# Fitting a minibinder to an abalone perlucin-like protein

The starting design is a 64-residue minibinder that rests two helices against a perlucin-like protein from Haliotis, the abalone. Every structure and binding effect described here is computed, and none is measured.

Target sequence: MSTAMAPHQVLTLMVVGVCMFMQVQGDRCPLGFVRYKTSCYWFSTTKGSFSEARSMCRYLRSDLAKVTSKDEDDFIRHFALVRGKAEAYYLGGTDLRLEGRWMWEGEETQMPYTNWGSGQPNGRNKQNCIDIRKSVQNYKWNDIECHGIYNFICECSVLK

Starting design: MSPQDEQALKELRPFLRRLEASDSDSEQMRILRRDIRDVIEDLEAKQRFGPGASATAFRRRAAA

A model of the two together, with the target as the first chain:
Amino acid sequence: MSTAMAPHQVLTLMVVGVCMFMQVQGDRCPLGFVRYKTSCYWFSTTKGSFSEARSMCRYLRSDLAKVTSKDEDDFIRHFALVRGKAEAYYLGGTDLRLEGRWMWEGEETQMPYTNWGSGQPNGRNKQNCIDIRKSVQNYKWNDIECHGIYNFICECSVLK
Amino acid sequence: MSPQDEQALKELRPFLRRLEASDSDSEQMRILRRDIRDVIEDLEAKQRFGPGASATAFRRRAAA
Repeated sequence: MSTAMAPHQVLTLMVVGVCMFMQVQGDRCPLGFVRYKTSCYWFSTTKGSFSEARSMCRYLRSDLAKVTSKDEDDFIRHFALVRGKAEAYYLGGTDLRLEGRWMWEGEETQMPYTNWGSGQPNGRNKQNCIDIRKSVQNYKWNDIECHGIYNFICECSVLK
Repeated sequence: MSPQDEQALKELRPFLRRLEASDSDSEQMRILRRDIRDVIEDLEAKQRFGPGASATAFRRRAAA
């Protein structure tokens, strides 16, 4: 697909190659995302508040990660532990609508799966966001203030 | 070895087995599996020989 030639010849070949490749069924992730089963994850290289993190994920046509099973939680935590470069990553859950009732963004029911670190959440009404944090039992969940500046994880479905 | 290291070893072994059973053959997943194996080996070296031990460092010494 990539060859170094005259600019117009390279562009023509790359366009034709991309079109042919796009016609083949693609269960792929966007550049920089890592695939696990049916989802793609980006462990950000930038930091932001919760709202900034959410906006960046949406710009990348994704959402902040929602962790809904032990299998998904295991992948995210262990990827962060082995390959991650940040102390903490925001997830897409809050208790902003009702203190103590944690919900994923866009969902209206309490989370069925959680993996809070020992002693978490520690219950202050100022800590309404979730991160995974290395110092919290190797990236178990921790409640944190939503204006804190941290890395974050975006999630989207694998592209067809 | 520290409690965090002990927990990491306990969790990473079964996780690696699940990844190895996966049909994903992406380069990112191959690199992840390799990196997990290296971490497990270093944790096992700490478990047997104490803090500061490293299977990677041991292999380098043996190769020299």

The binder's first helix lays L12 and F15 across the target's F75, H78 and V82, with charged and polar contacts on either side. Its second helix meets the target's V34, F79, V82 and R83. Each mutant is built on the current lead, the best design so far, and compared with it.

## The core of the interface

Does binding rise after F15L?

Prediction: No, it falls. In the current lead, F15 on the first helix nestles against the target's F75 and H78. The mutant cannot be placed reliably, but a smaller leucine plausibly covers those two rings less well than a flat aromatic side chain does.

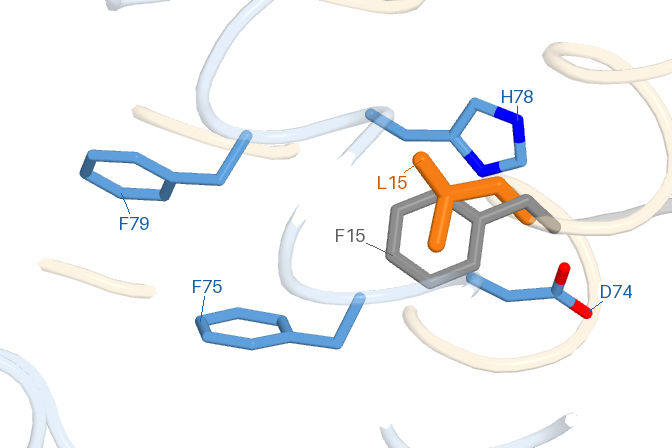
F15L overlaid on the lead's pose, with the old side chain gray, the new one orange, and target residues D74, F75, H78 and F79 blue. The close-ups each come from a single predicted structure, whose polar contacts are dashed; only those that persist from model to model count as bonds in the text.

If L12E+I36L were built, would it beat the current lead at binding?

Prediction: Probably not; it would fall short. The binder's L12 touches target H78 and V82, and I36 reaches V82 from the second helix. The new contacts are uncertain. Burying a charge at position 12 could be costly, but that effect cannot be separated from the change of shape at 36.

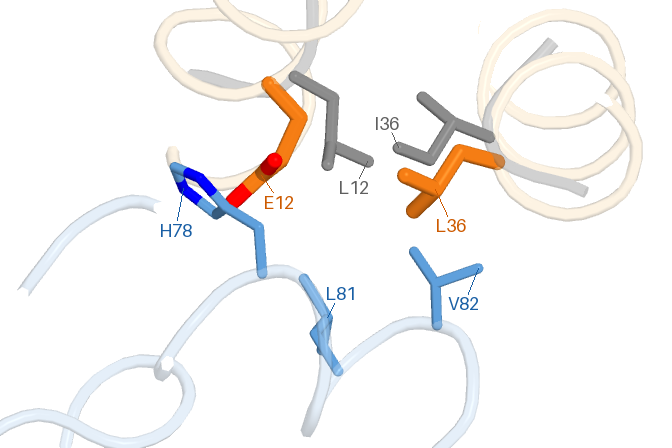
L12E+I36L overlaid on the lead's pose, near target H78, L81 and V82.

## Charged and polar contacts

How does D35R alter the interaction with the target?

Prediction: It is diminished. D35, on the binder's second helix, lies against target R83 and forms a salt bridge with it. No dependable pose emerges for the mutant, though arginine would presumably turn that attraction into repulsion.

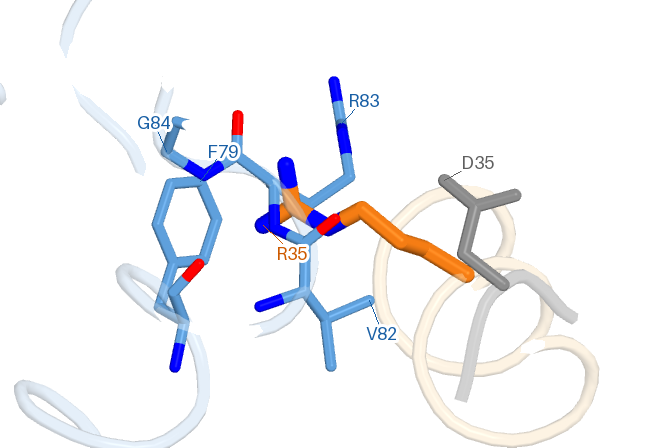
D35R overlaid on the lead's pose, near target F79, V82 and R83.

For binding, is R18F an upgrade or a downgrade?

Prediction: A downgrade. R18 on the first helix pairs with two target acids, D71 and D74. Where the phenylalanine settles is unclear, but an uncharged ring seems a poor partner for an acidic patch.

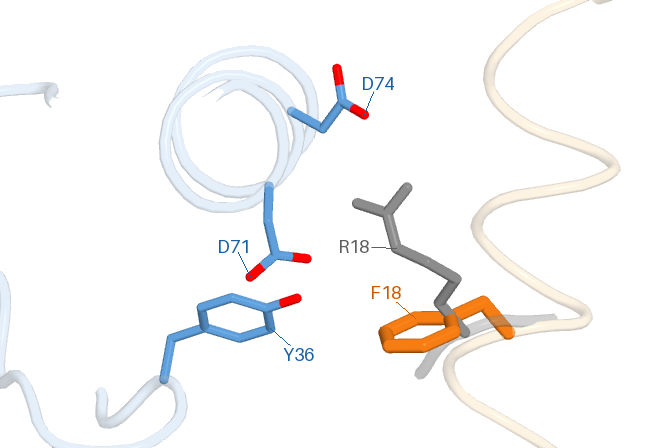
R18F beside target Y36, D71 and D74.

Would swapping the current lead for Q4E improve binding?

Prediction: No, it is a lateral move. Q4, early in the first helix, makes a backbone hydrogen bond with N138 in a target loop. Glutamate is about the same size and might preserve that arrangement, although its placement is unresolved. The lead keeps Q4.

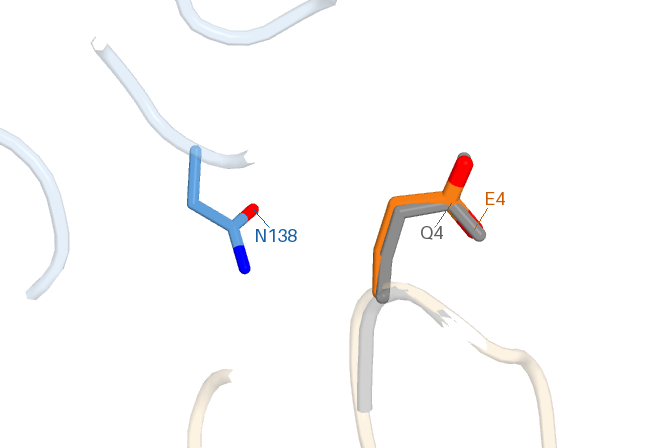
Q4E beside target N138.

Does Q28I bind more tightly than the current lead?

Prediction: No, less tightly. Q28 on the second helix rests against V34, on a target strand. Isoleucine looks like a natural neighbour for valine, so that contact does not explain the result, and the mutant has no trustworthy pose to consult.

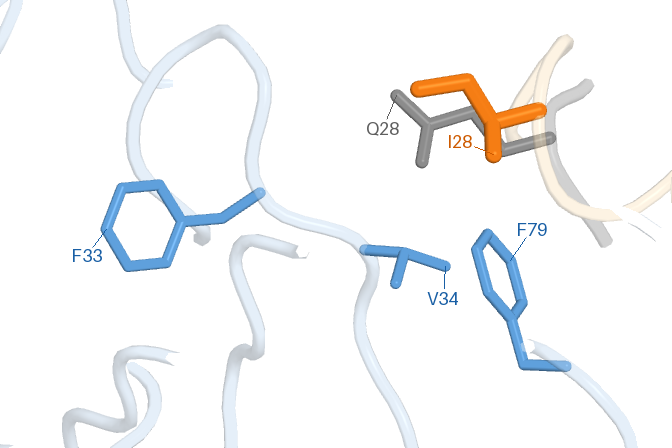
Q28I beside target F33, V34 and F79.

## Facing the target's R77 and H78

Does binding rise after E11D?

Prediction: No, it drops. From the first helix, E11 forms a salt bridge with target R77, and both leans on and hydrogen-bonds to target H78. Aspartate holds the same charge on a shorter arm, which may position it badly, though the geometry is uncertain.

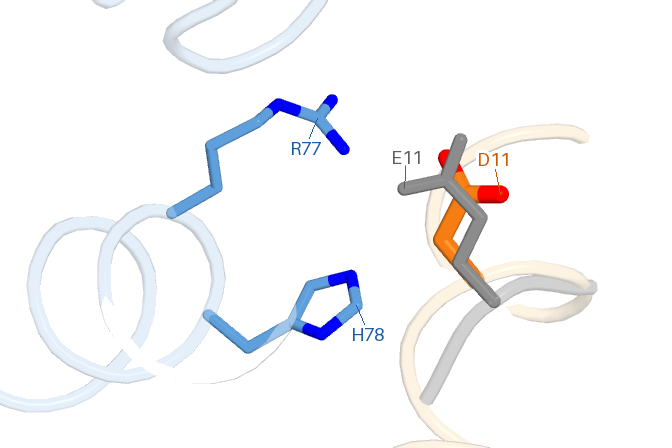
E11D overlaid on the lead's pose, near target R77 and H78.

If E11S were built, would it outdo the current lead?

Prediction: Probably not; they would be about even. Serine keeps the hydrogen bond to target H78 but gives up the packing there and the salt bridge. The binder's L32 also loses touch with target R83. The contacts do not show why these losses cost so little, and the lead keeps E11.

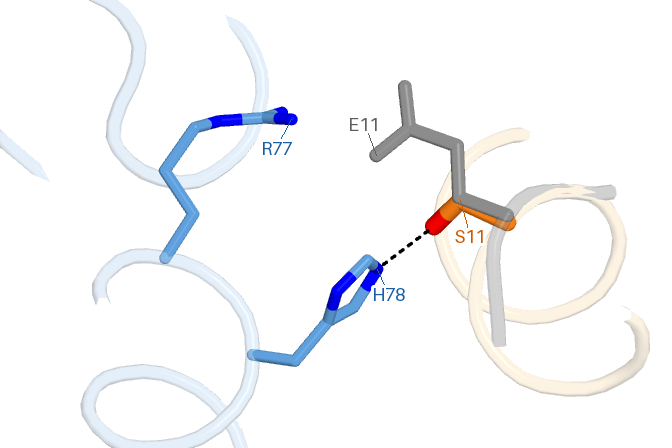
E11S beside target R77 and H78.

## The N138 loop and the salt bridges

How does Q4N alter the interaction?

Prediction: It is enhanced. Asparagine, one carbon shorter than glutamine, retains the backbone hydrogen bond with target N138 and now fits snugly against that residue. This probably accounts for the gain, even though binder R18 loses its salt bridge to target D71. Q4N is carried forward.

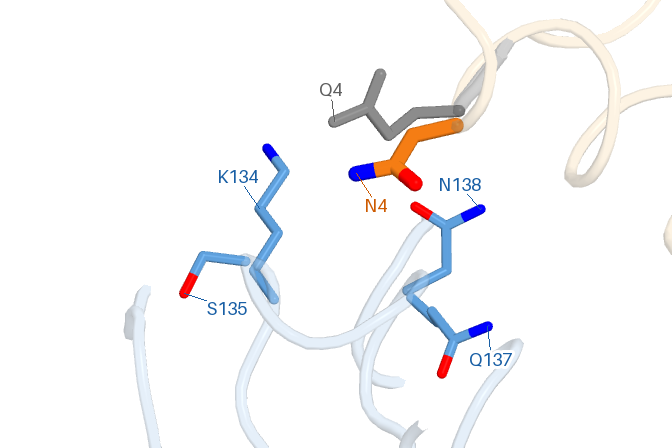
Q4N beside target K134, S135, Q137 and N138.

Is E11L+D35E an upgrade or a downgrade for binding?

Prediction: A large downgrade. In the lead, these two acids pair with target R77 and R83. Leucine can make neither a salt bridge nor a side-chain hydrogen bond, while glutamate at 35 pushes the charge farther out. With two changes and no reliable structure, neither can take the blame alone.

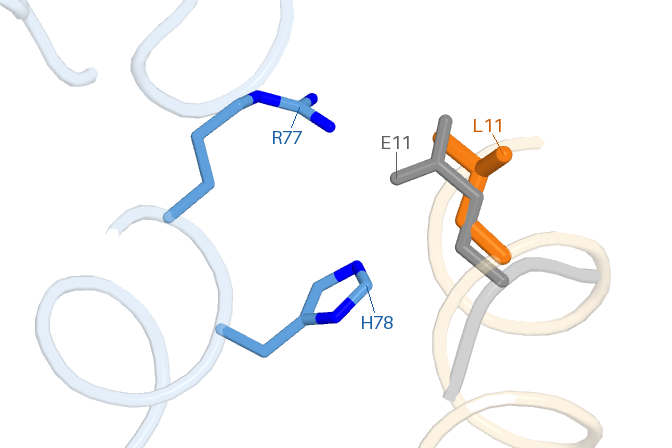
The E11L change overlaid on the lead's pose, near target R77 and H78.

Would swapping the current lead for N4A improve binding?

Prediction: No, it is a setback. Alanine keeps the backbone hydrogen bond but no longer presses against target N138. The bridge from binder R18 to target D71 returns without making up the difference, which again suggests that the fit at the loop matters more.

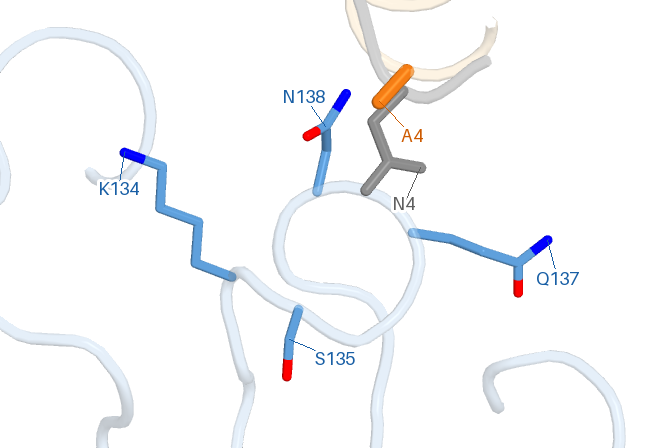
N4A beside target K134, S135, Q137 and N138.

## Around the target's V82 and R83

Does S24D+I31E bind more tightly than the current lead?

Prediction: Yes, more tightly. Position 24 sits in a binder loop with no lasting target contact before or after. Position 31, on the second helix, only grazes target R83 in either form, and binder L32 loses its contact with that arginine. Extra negative charge near R83 may help, but the contacts do not explain the gain or say which change supplies it. Both are carried forward.

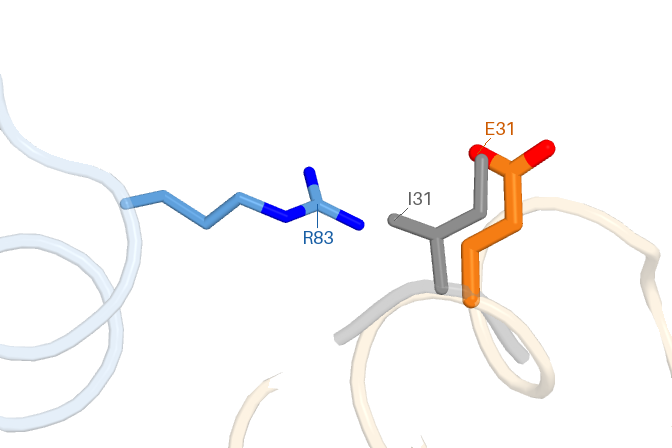
The I31E change beside target R83.

Does binding rise after L12F+L19A?

Prediction: No, it falls sharply. On the lead's first helix, L12 sits against target H78 and V82, while L19 just brushes target Y36. Phenylalanine might crowd the first site, and alanine might remove support at the second. The mutant's position is too uncertain to tell.

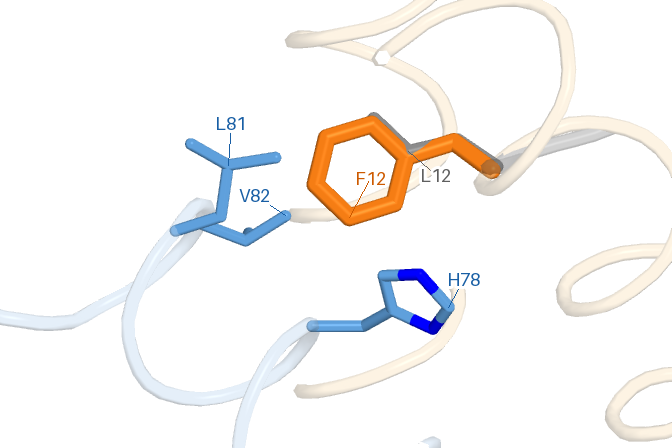
The L12F change overlaid on the lead's pose, near target H78, L81 and V82.

If I36A were built, would it beat the current lead?

Prediction: Most likely, yes. Alanine still touches target V82, as isoleucine does, and its neighbours gain contacts. Binder E31 forms a salt bridge with target R83, and binder L32 now meets both V82 and R83. The smaller side chain seems to let the second helix settle more closely. I36A joins the lead.

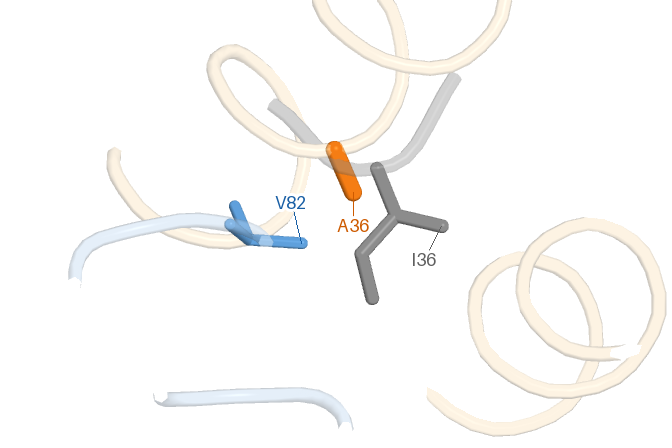
I36A beside target V82.

How does L32W alter the interaction?

Prediction: It is greatly diminished. Binder L32 fits among the target's F79, V82 and R83. Tryptophan keeps F79 but trades the other two for target V34 and F75. The bulky ring probably disrupts the second helix's fit, and its new contacts do not compensate.

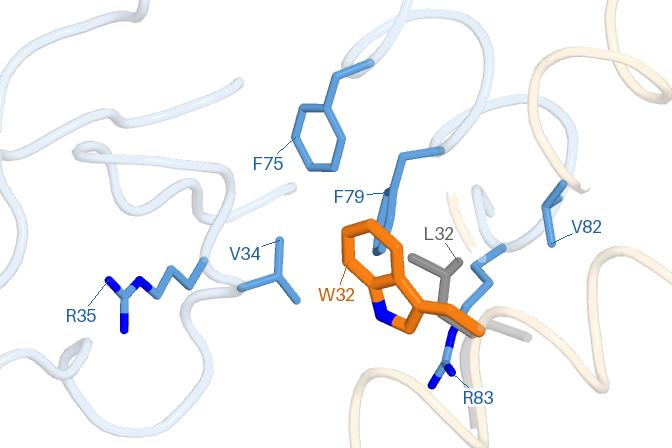
L32W among target V34, R35, F75, F79, V82 and R83.

## The arginines of the target helix

For binding, is D35L an upgrade or a downgrade?

Prediction: A steep downgrade. Leucine resembles aspartate in shape but cannot form its salt bridge with target R83. Although the mutant's contacts cannot be read with confidence, this result and D35R together suggest that the site needs a negative charge.

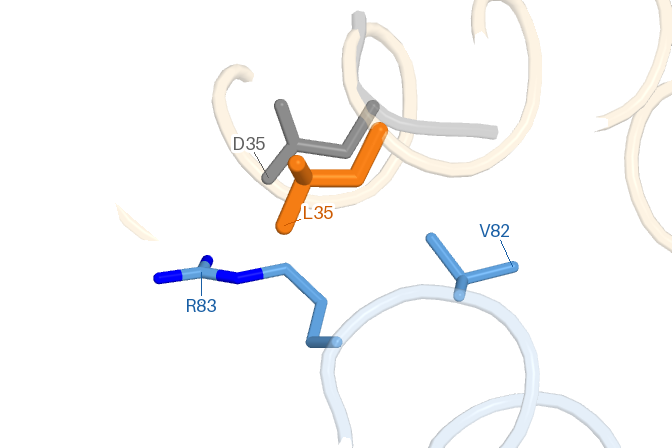
D35L overlaid on the lead's pose, near target V82 and R83.

Would swapping the current lead for E11Q improve binding?

Prediction: No, it is a major setback. Glutamine preserves the hydrogen bond and packing with target H78 but loses the salt bridge to target R77. Charge alone is an incomplete explanation, since serine loses the same bridge in the starting design at no clear cost. The bridge may matter more in this lead, or a small neutral residue may be easier to accommodate.

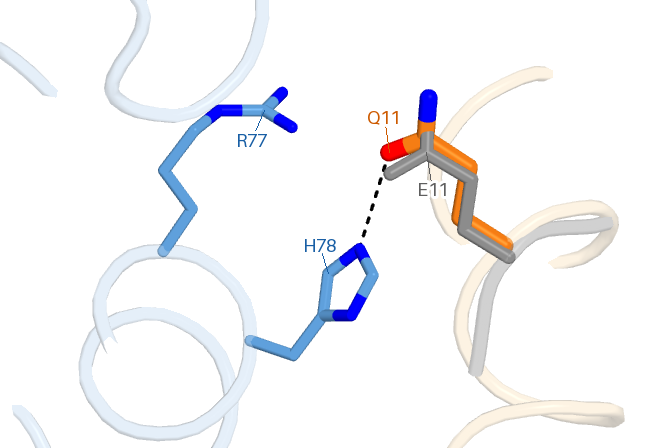
E11Q beside target R77 and H78.

## The whole interface

The best design overall carries Q4N+S24D+I31E+I36A. It is predicted to bind far better than the start, and its interface is modelled with confidence.

Final design: MSPNDEQALKELRPFLRRLEASDDDSEQMRELRRDARDVIEDLEAKQRFGPGASATAFRRRAAA

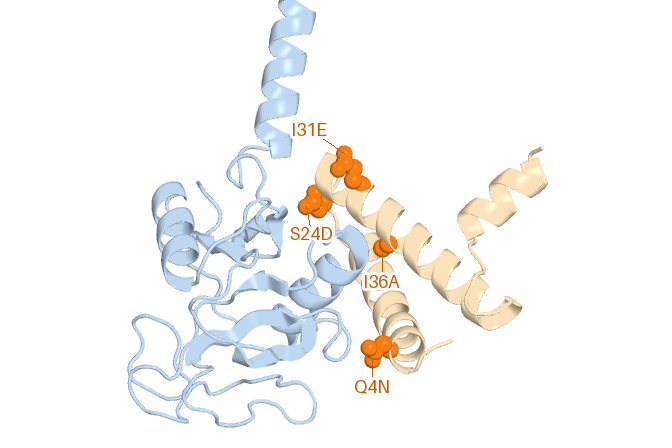
The final complex, with the target pale blue, the binder pale orange, and side chains that differ from the start as orange spheres.

The predictions favor a closely sized hydrophobic core against the target helix. On the binder, that means aromatic F15 against target F75, H78 and V82, leucines at 12 and 32, and a small alanine at 36 facing V82. Shrinking F15 to leucine or enlarging L32 to tryptophan is disfavored. The case for L12 is less direct, since it changes only alongside other positions.

Around that core, they favor binder D35 paired with target R83, joined by E31, and binder E11 facing target R77 and H78. Asparagine at 4 suits the target's N138 loop, and glutamine at 28 lies on target V34 while hydrogen-bonding to the backbone of target F33. Arginine is preferred to phenylalanine at 18, though it is not among the final contacts. Above all, the polar results argue against removing the acid at 35, and against treating aspartate or glutamine as safe stand-ins for E11.